# Mutating a nanobody against an acetolactate synthase small subunit

The target is the acetolactate synthase small subunit from a Candidatus Saccharibacteria bacterium.

Target sequence: MKREGDHTYTLTLHVWNRPGVLVRCAQVFNRRSHNIESLHVTASGDEDISIMTITAFGKPAKMHQIVMQLQKIIDVKSVAEHQEA

Starting nanobody, numbered sequentially along the chain: DVQLVESGGGLVQPGGSLRLSCAASGRISSDDLMGWFRQAPGKEREFVVAIMRGGAIIDAVSLEGRFTISRDNAKNTVYLQINSLRPEDTAVYYCASVDLGLHNVFNVDVQYDYWGQGTLVTVSS

Backbone model:
């Protein structure tokens, strides 16, 4: 649920294409009951790597914590955070 | 396998509200994502909203927040509250579920494993 002071964030993750990575990433949001605007995982040009795109609303401090948790997940190679409007 | 049964559809006036229910039974995953789709006459089925067991919601921004999802995990039931109904909301509403633990490539807008038979919502013009 978007609230006053929330920003829209796009998180782009490069992940190893291995069982369970999708659900482990989604659980970071679920454990915090943090809403997701969109969630997609697509193949990249590398057969072993997938690109996960998550958009969500939140305050900067909360989103930073989510990014830090995502970076700790095994099979997550990188997390790029982009704050939109 | 999972069985999904929707209920709560019907005829409603513009500006009214309706609450749909979806009861799940069978082999229900702890990693499930349950949600709602709709299909208006002559149109493609479209994603409305979904919810994880921990309460995280995935919401289609195009619906302007008029659709509110909730779930009762003890009853394995998901609800869709539809407010400020408009004639263009007339559609068959489908409940769907997916076990996120079984997928590496995924599109939340289309990729669900189990579907209900649908419940019709008609908004009179």
């Amino acid at each position: 649920m978007k609230r006053e002071g929330d920003h829209t964030y796009t998180l782009t993750l490069h992940v190893w294409n291995r069982p369970g990575v999708l659900v482990r990433c989604a659980q970071v949001f679920n454990r915090r009951s943090h809403n997701i605007e969109s969630l997609h995982v697509t193949a990249s040009g590398d057969e072993d790597i997938s690109i996960m795109t998550i958009t969500a609303f939140g305050k900067p401090a909360k989103m930073h914590q989510i990014v830090m948790q995502l970076q700790k997940i095994i099979d997550v190679k990188s997390v790029a955070e982009h704050q939109e409007a | 396998d999972v069985q999904l049964v929707e209920s709560g559809g019907g005829l409603v006036q513009p500006g009214g509200s309706l609450r749909l229910s979806c009861a799940a039974s069978g082999r229900i995953s702890s990693d499930d994502l349950m949600g709602w789709f709709r299909q208006a006459p002559g149109k493609e089925r479209e994603f409305v909203v979904a919810i994880m067991r921990g309460g995280a919601i995935i919401d289609a921004v195009s619906l302007e927040g008029r659709f509110t999802i909730s779930r009762d995990n003890a009853k394995n039931t998901v609800y869709l509250q539809i407010n400020s109904l408009r004639p263009e909301d007339t559609a068959v509403y489908y409940c769907a579920s997916v076990d996120l633990g079984l997928h590496n490539v995924f599109n939340v807008d289309v990729q669900y494993d189990y579907w209900g038979q649908g419940t019709l919502v008609t908004v009179s013009s």

All structures and binding outcomes here are computational predictions, and none has been measured.

## Candidate 1: Phe106Trp

In the nanobody's CDR3, Phe106 packs against target Leu22 and Leu39 and forms a backbone hydrogen bond with target Val41. Tryptophan is predicted to weaken binding greatly. No reliable complex emerges, perhaps because the larger ring does not fit between these hydrophobic residues.

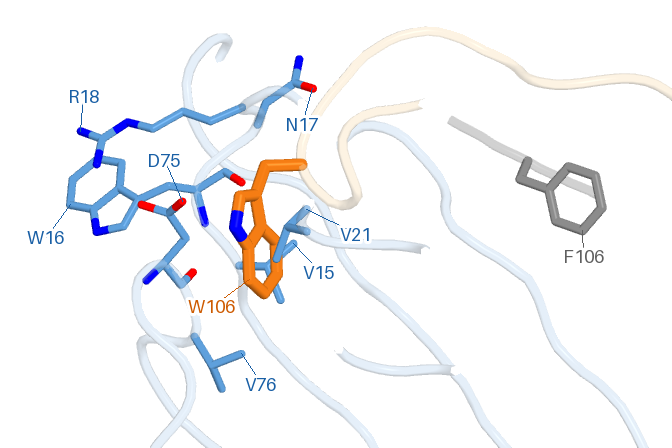
Phe106Trp (old side chain gray, new orange) laid onto the earlier pose, near target Trp16, Asn17 and Arg18 (blue). In every panel, a dashed line is a polar contact in that particular model; the discussion ignores those that don't recur across predictions.

## Candidate 2: Leu100Asn/Phe106Trp

This candidate pairs the same tryptophan with a mutation of CDR3 Leu100, which rests on target Val23. Predicted binding is much weaker than for the starting design, and the pose is uncertain. Tryptophan alone does as much, so asparagine's effect cannot be judged.

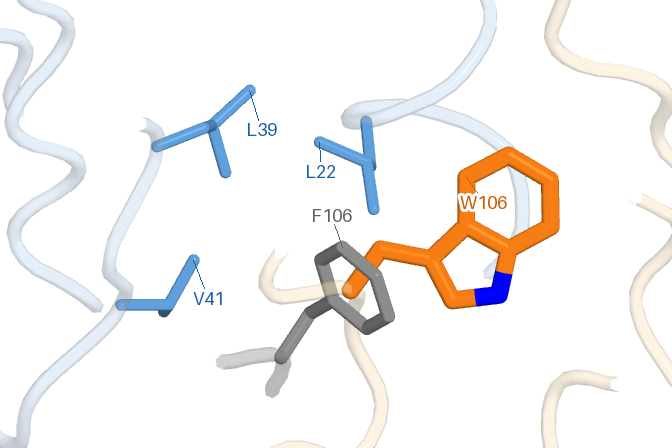
Phe106Trp with target Leu22, Leu39 and Val41.

## Candidate 3: Phe106Met

Methionine replaces the ring lying against target Leu22 and Leu39, and is predicted to weaken binding. It only grazes target Leu22 and Val41. Binder Asn104 and Val105 gain contacts, but binder Asn107 and Val108 lose hydrogen bonds to target His40 and Leu39. A flexible chain probably anchors the loop less well than the ring.

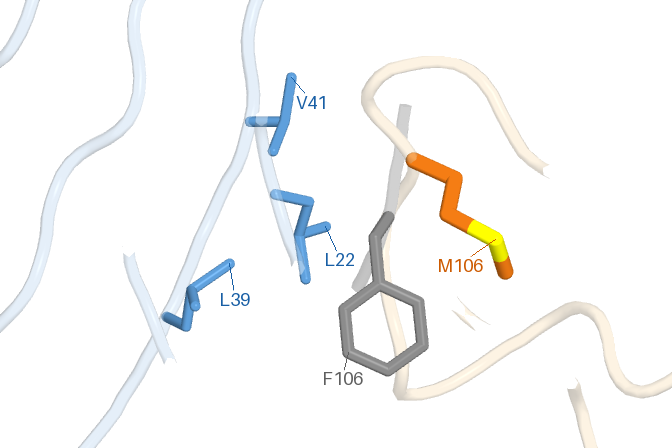
Phe106Met with target Leu22, Leu39 and Val41.

## Candidate 4: Met52Lys

Met52, in CDR2, lies against Ala26 and Asn30 of a target helix. With lysine, predicted binding weakens sharply and no dependable pose remains. The likely cost is burying a charge where an uncharged chain sat.

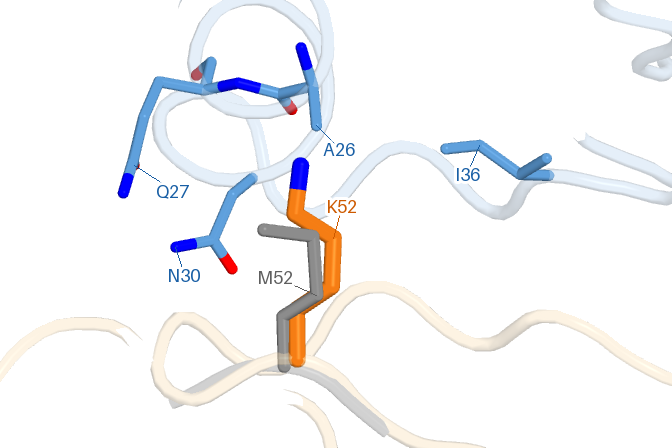
Met52Lys laid onto the earlier pose, near target Ala26, Gln27 and Asn30.

## Candidate 5: Leu100Glu

Leu100, which covers target Val23, now changes alone. The mutation is predicted to weaken binding severely, leaving the nanobody's placement unresolved. A carboxylate is presumably a poor partner for this nonpolar patch.

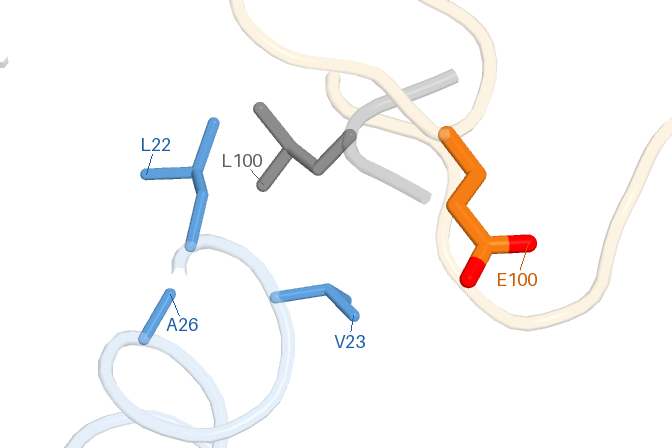
Leu100Glu laid onto the earlier pose, near target Leu22, Val23 and Ala26.

## Candidate 6: Leu100Val/Asn104Gln

Two CDR3 residues change: Leu100, touching target Val23, and Asn104, hydrogen-bonded to target Asn17. The pair is predicted to weaken binding greatly and yields no trustworthy complex. Both mutations keep the chemistry but alter the reach, and either could be responsible.

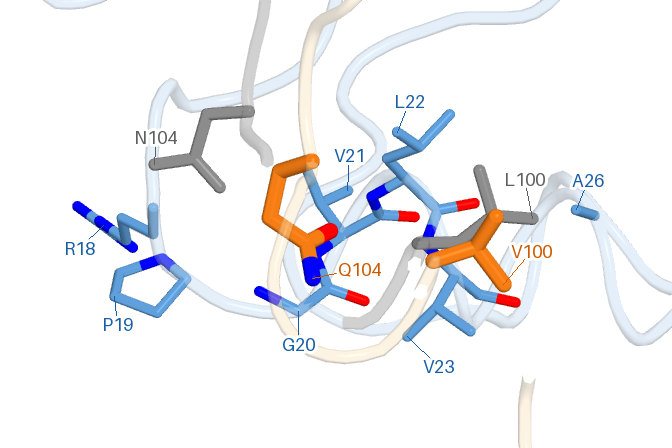
Leu100Val/Asn104Gln laid onto the earlier pose, near target Pro19, Leu22 and Val23.

## Candidate 7: Asp31Gly/Asp109Thr

Asp31 in CDR1 packs against target Val23, while Asp109 in CDR3 just brushes target His40. Predicted binding weakens. Gly31 hardly reaches the target, and Thr109 makes no lasting contact. Binder Leu100 gains target Leu22, but binder Phe106 loses its packing on target Leu39, and binder Asn107 its bond to target His40. These peripheral residues may help position CDR3.

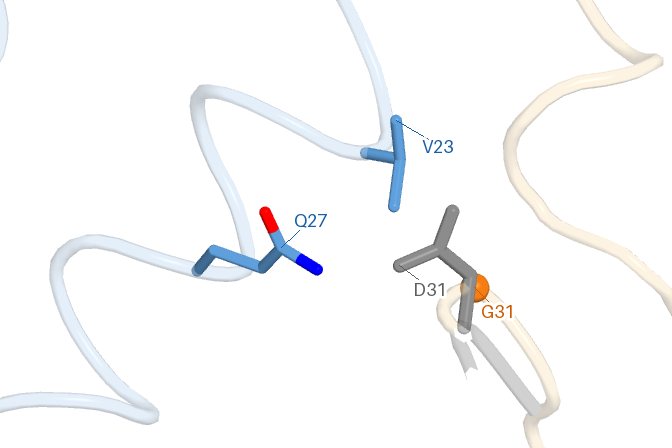
Asp31Gly with target Val23 and Gln27.

## Candidate 8: Met52Val/Ile58Lys

In CDR2, Met52 contacts target Ala26 and Asn30, and Ile58 contacts target Ile36. Together the mutations are predicted to weaken binding drastically, with no credible pose. Valine's shorter reach, lysine's charge or both could explain this.

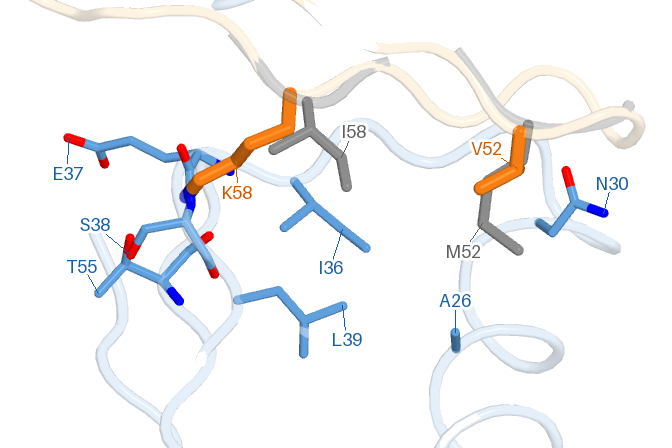
Met52Val/Ile58Lys laid onto the earlier pose, near target Ala26, Asn30 and Ile36.

## Candidate 9: Met52Tyr/Val108Tyr

Tyrosines replace Met52, beside the target helix, and CDR3 Val108, which packs against target Leu39 and pairs with its backbone. Binding is predicted to be far weaker, and the complex is poorly defined. Crowding or a buried hydroxyl is possible at either site.

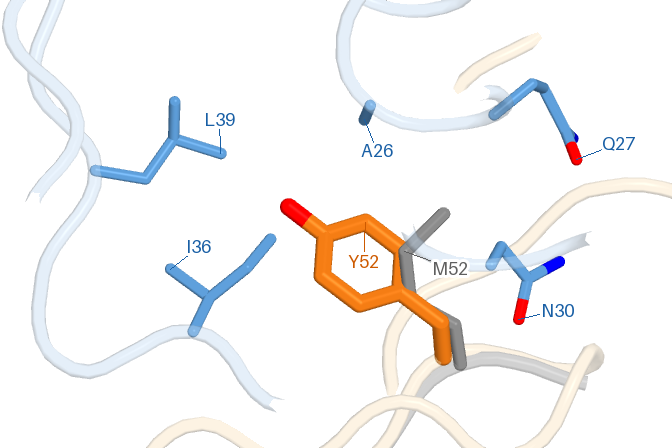
Met52Tyr laid onto the earlier pose, near target Ala26, Asn30 and Ile36.

## Candidate 10: Ile58Val

Ile58, resting on target Ile36, is shortened by one carbon. This is predicted to weaken binding greatly, and no reliable pose survives. Reduced hydrophobic packing may contribute, though the contacts do not explain so large an effect.

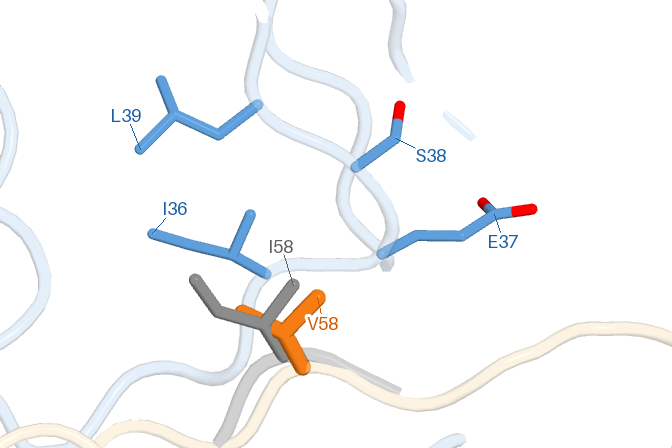
Ile58Val laid onto the earlier pose, near target Ile36 and Leu39.

## Candidate 11: Leu100Phe

An aromatic ring takes the place of the leucine on target Val23. Predicted binding weakens markedly, and the pose becomes uncertain. Phenylalanine is also hydrophobic, so this site appears to select for shape as well.

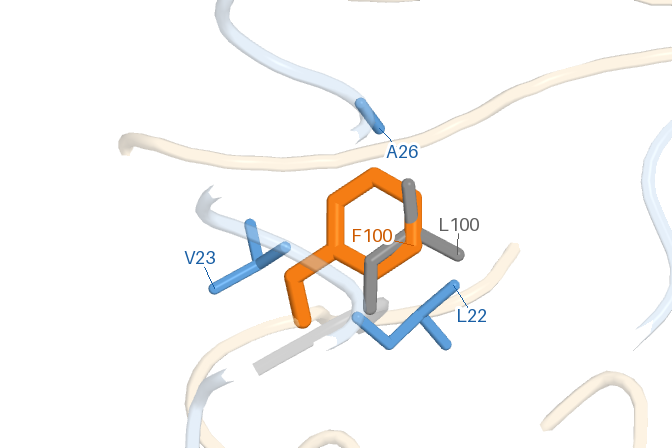
Leu100Phe laid onto the earlier pose, near target Leu22, Val23 and Ala26.

## Candidate 12: Val108Leu

Val108 meets target Leu39 through both side chain and backbone. Leucine is predicted to weaken binding, so the starting sequence remains the best design so far. Leu108 only skims target Leu39 and His40, and binder Phe106 also loses its packing on that leucine. Moving the branch point outward may disturb the strand pairing.

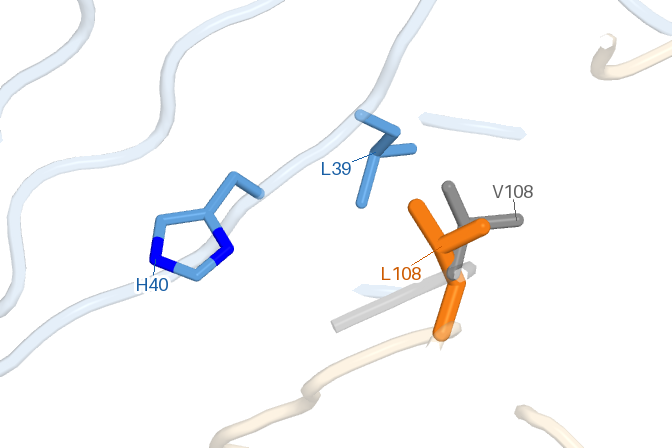
Val108Leu with target Leu39 and His40.

## Candidate 13: Asp59Gly

Asp59, in CDR2, forms a backbone hydrogen bond with target Ile36. Glycine is predicted to strengthen binding and is carried forward into the best design so far. The same bond persists, so the contacts do not explain the gain. Removing a negative charge near target Glu37, or freeing the backbone, may help.

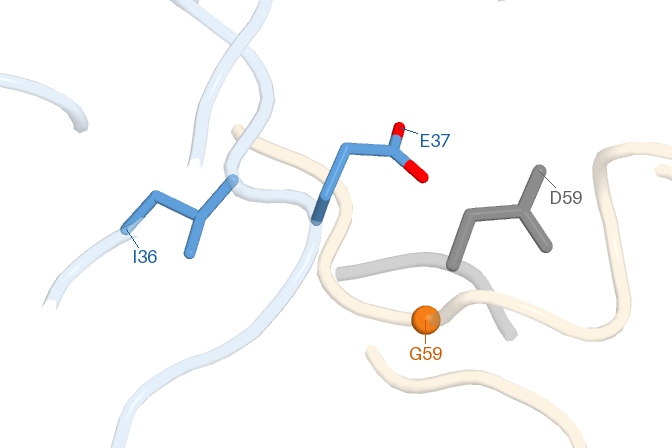
Asp59Gly with target Ile36 and Glu37.

## Candidate 14: Ile57Leu

CDR2 Ile57 packs against target Asn35 and hydrogen-bonds through its backbone to target Asn35 and Ile36. Leucine leaves predicted binding essentially unchanged and is not kept. All these contacts remain, and the bond from binder Asn104 to target Asn17, seen in the starting design, shows up again. A position working largely through its backbone can plausibly accept either isomer.

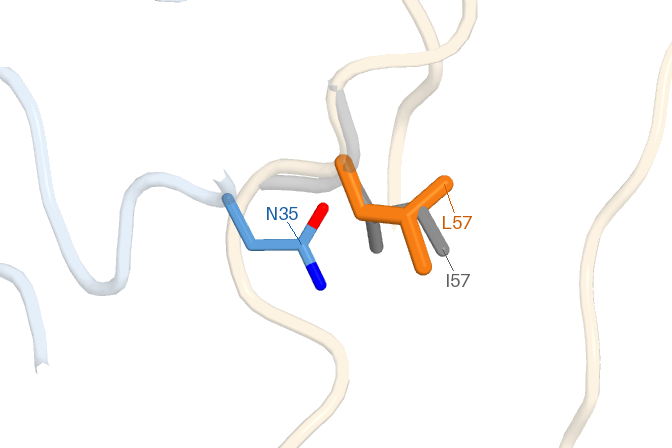
Ile57Leu with target Asn35.

## Candidate 15: Phe106Gln

A polar amide replaces the ring that contacts target Leu22 and Leu39. It is predicted to weaken binding greatly relative to the best design so far, with no convincing complex. Alongside tryptophan and methionine, this suggests that the site needs both nonpolar character and phenylalanine's shape.

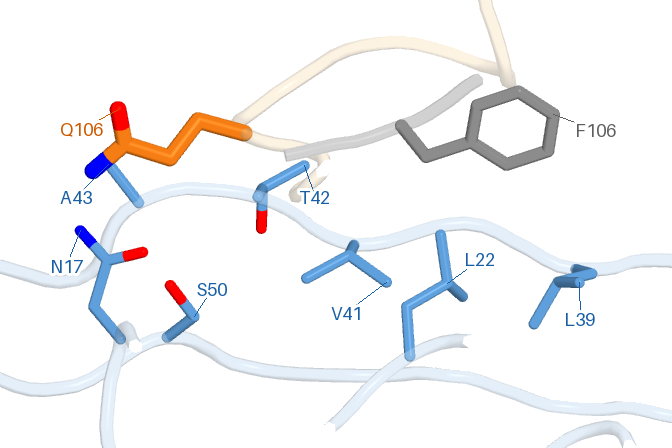
Phe106Gln laid onto the earlier pose, near target Leu22, Leu39 and Val41.

## Candidate 16: Ile58Gln

Glutamine replaces the isoleucine against target Ile36. A steep weakening of binding is predicted, and the nanobody has no well-defined placement. The amide probably gives up bonds to water without finding partners on this hydrophobic surface.

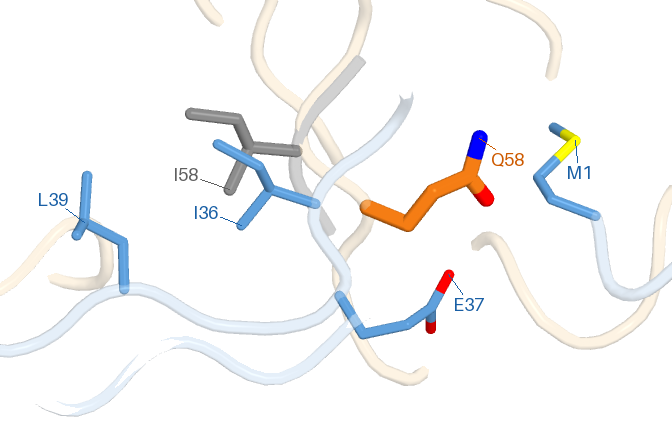
Ile58Gln laid onto the earlier pose, near target Ile36, Glu37 and Leu39.

## Candidate 17: Ile58Met

The same contact with target Ile36 now passes to methionine. This mutation is predicted to strengthen binding and joins Gly59 in the best design so far. Met58 reaches both Ile36 and Leu39 of the target. Binder Ala60 gains a backbone bond with target Glu37, and binder Asn104 bonds to target Asn17. Methionine seems to combine the length valine lacks with the nonpolar character glutamine lacks.

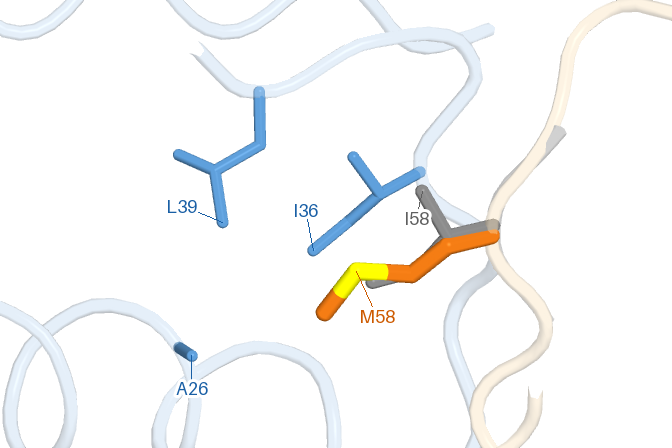
Ile58Met with target Ala26, Ile36 and Leu39.

## Candidate 18: Ala56Val/Met58Ala

In CDR2, Ala56 packs against target Asn30 and bonds to it through the backbone, while Met58 spans target Ile36 and Leu39. The pair is predicted to weaken binding and is dropped. Val56 spreads over target Asn30, Ser33, His34 and Asn35, but Ala58 scarcely reaches target Ile36. Binder Gly54, Gly55 and Val56 lose their hydrogen bonds to the target. Lost packing and a displaced turn may both contribute.

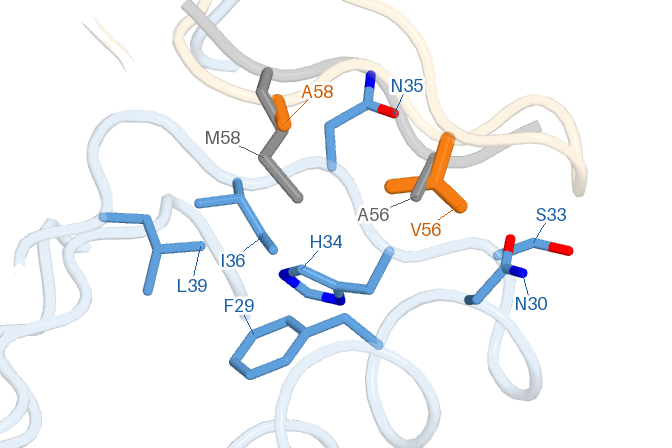
Ala56Val/Met58Ala with target Asn30, Ser33, Asn35, Ile36 and Leu39.

## Candidate 19: Gly55Asn/Val108Phe

CDR2 Gly55 makes a backbone hydrogen bond to target Asn30, and CDR3 Val108 packs and pairs with target Leu39. Predicted binding strengthens, and both mutations are kept. Asn55 touches the target only lightly, while binder Ala56 gains packing on target Ser33. Phe108 retains the backbone bond and covers target Ser38, Leu39 and His40. A flat ring may suit this strand better than leucine does, although neither mutation is tested alone, and the earlier tyrosine came with a mutation at position 52.

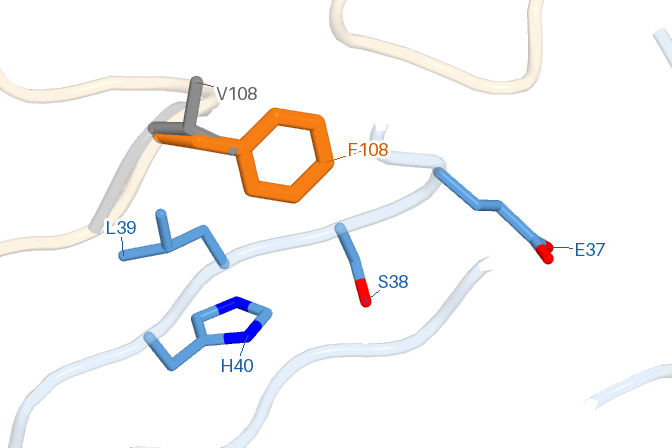
Val108Phe with target Glu37, Ser38, Leu39 and His40.

## What the target wants from a binder

The best design overall is Gly55Asn/Ile58Met/Asp59Gly/Val108Phe, which has a confidently modelled interface and is predicted to bind far more strongly than the starting nanobody.

Final sequence: DVQLVESGGGLVQPGGSLRLSCAASGRISSDDLMGWFRQAPGKEREFVVAIMRGNAIMGAVSLEGRFTISRDNAKNTVYLQINSLRPEDTAVYYCASVDLGLHNVFNFDVQYDYWGQGTLVTVSS

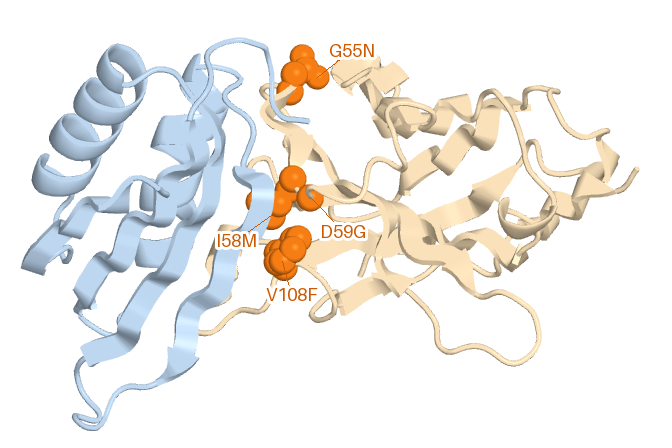
The final complex, with the target pale blue, the binder pale orange and the mutated side chains as orange spheres.

The predictions favor backbone pairing with the target's strands: binder residues 57 and 59 with target Ile36 and Glu37, and binder residues 106 and 108 with target Val41 and Leu39. Position 57 accepts isoleucine or leucine, and position 59 does better with glycine than aspartate. Hydrogen bonds from the binder's 54–56 turn to target Asn30 and Ser33, and from binder Asn104 and Asn107 to target Asn17 and His40, surround this pairing.

The favored packing is nonpolar and closely fitted. It places binder Met52 on target Ala26 and Asn30, Leu100 on target Val23, and Phe106 on target Leu22 and Leu39. Position 58 prefers a long hydrophobic chain reaching target Ile36 and Leu39. Phenylalanine at 108 is supported only in combination with Asn55.

The predictions disfavor charge at binder positions 52 and 100, polar amides at 58 and 106, a shorter chain at 58, and larger side chains at 100 and 106. Even hydrophobic replacements, such as methionine at 106 or leucine at 108, fare worse, probably because their shapes do not match the surface.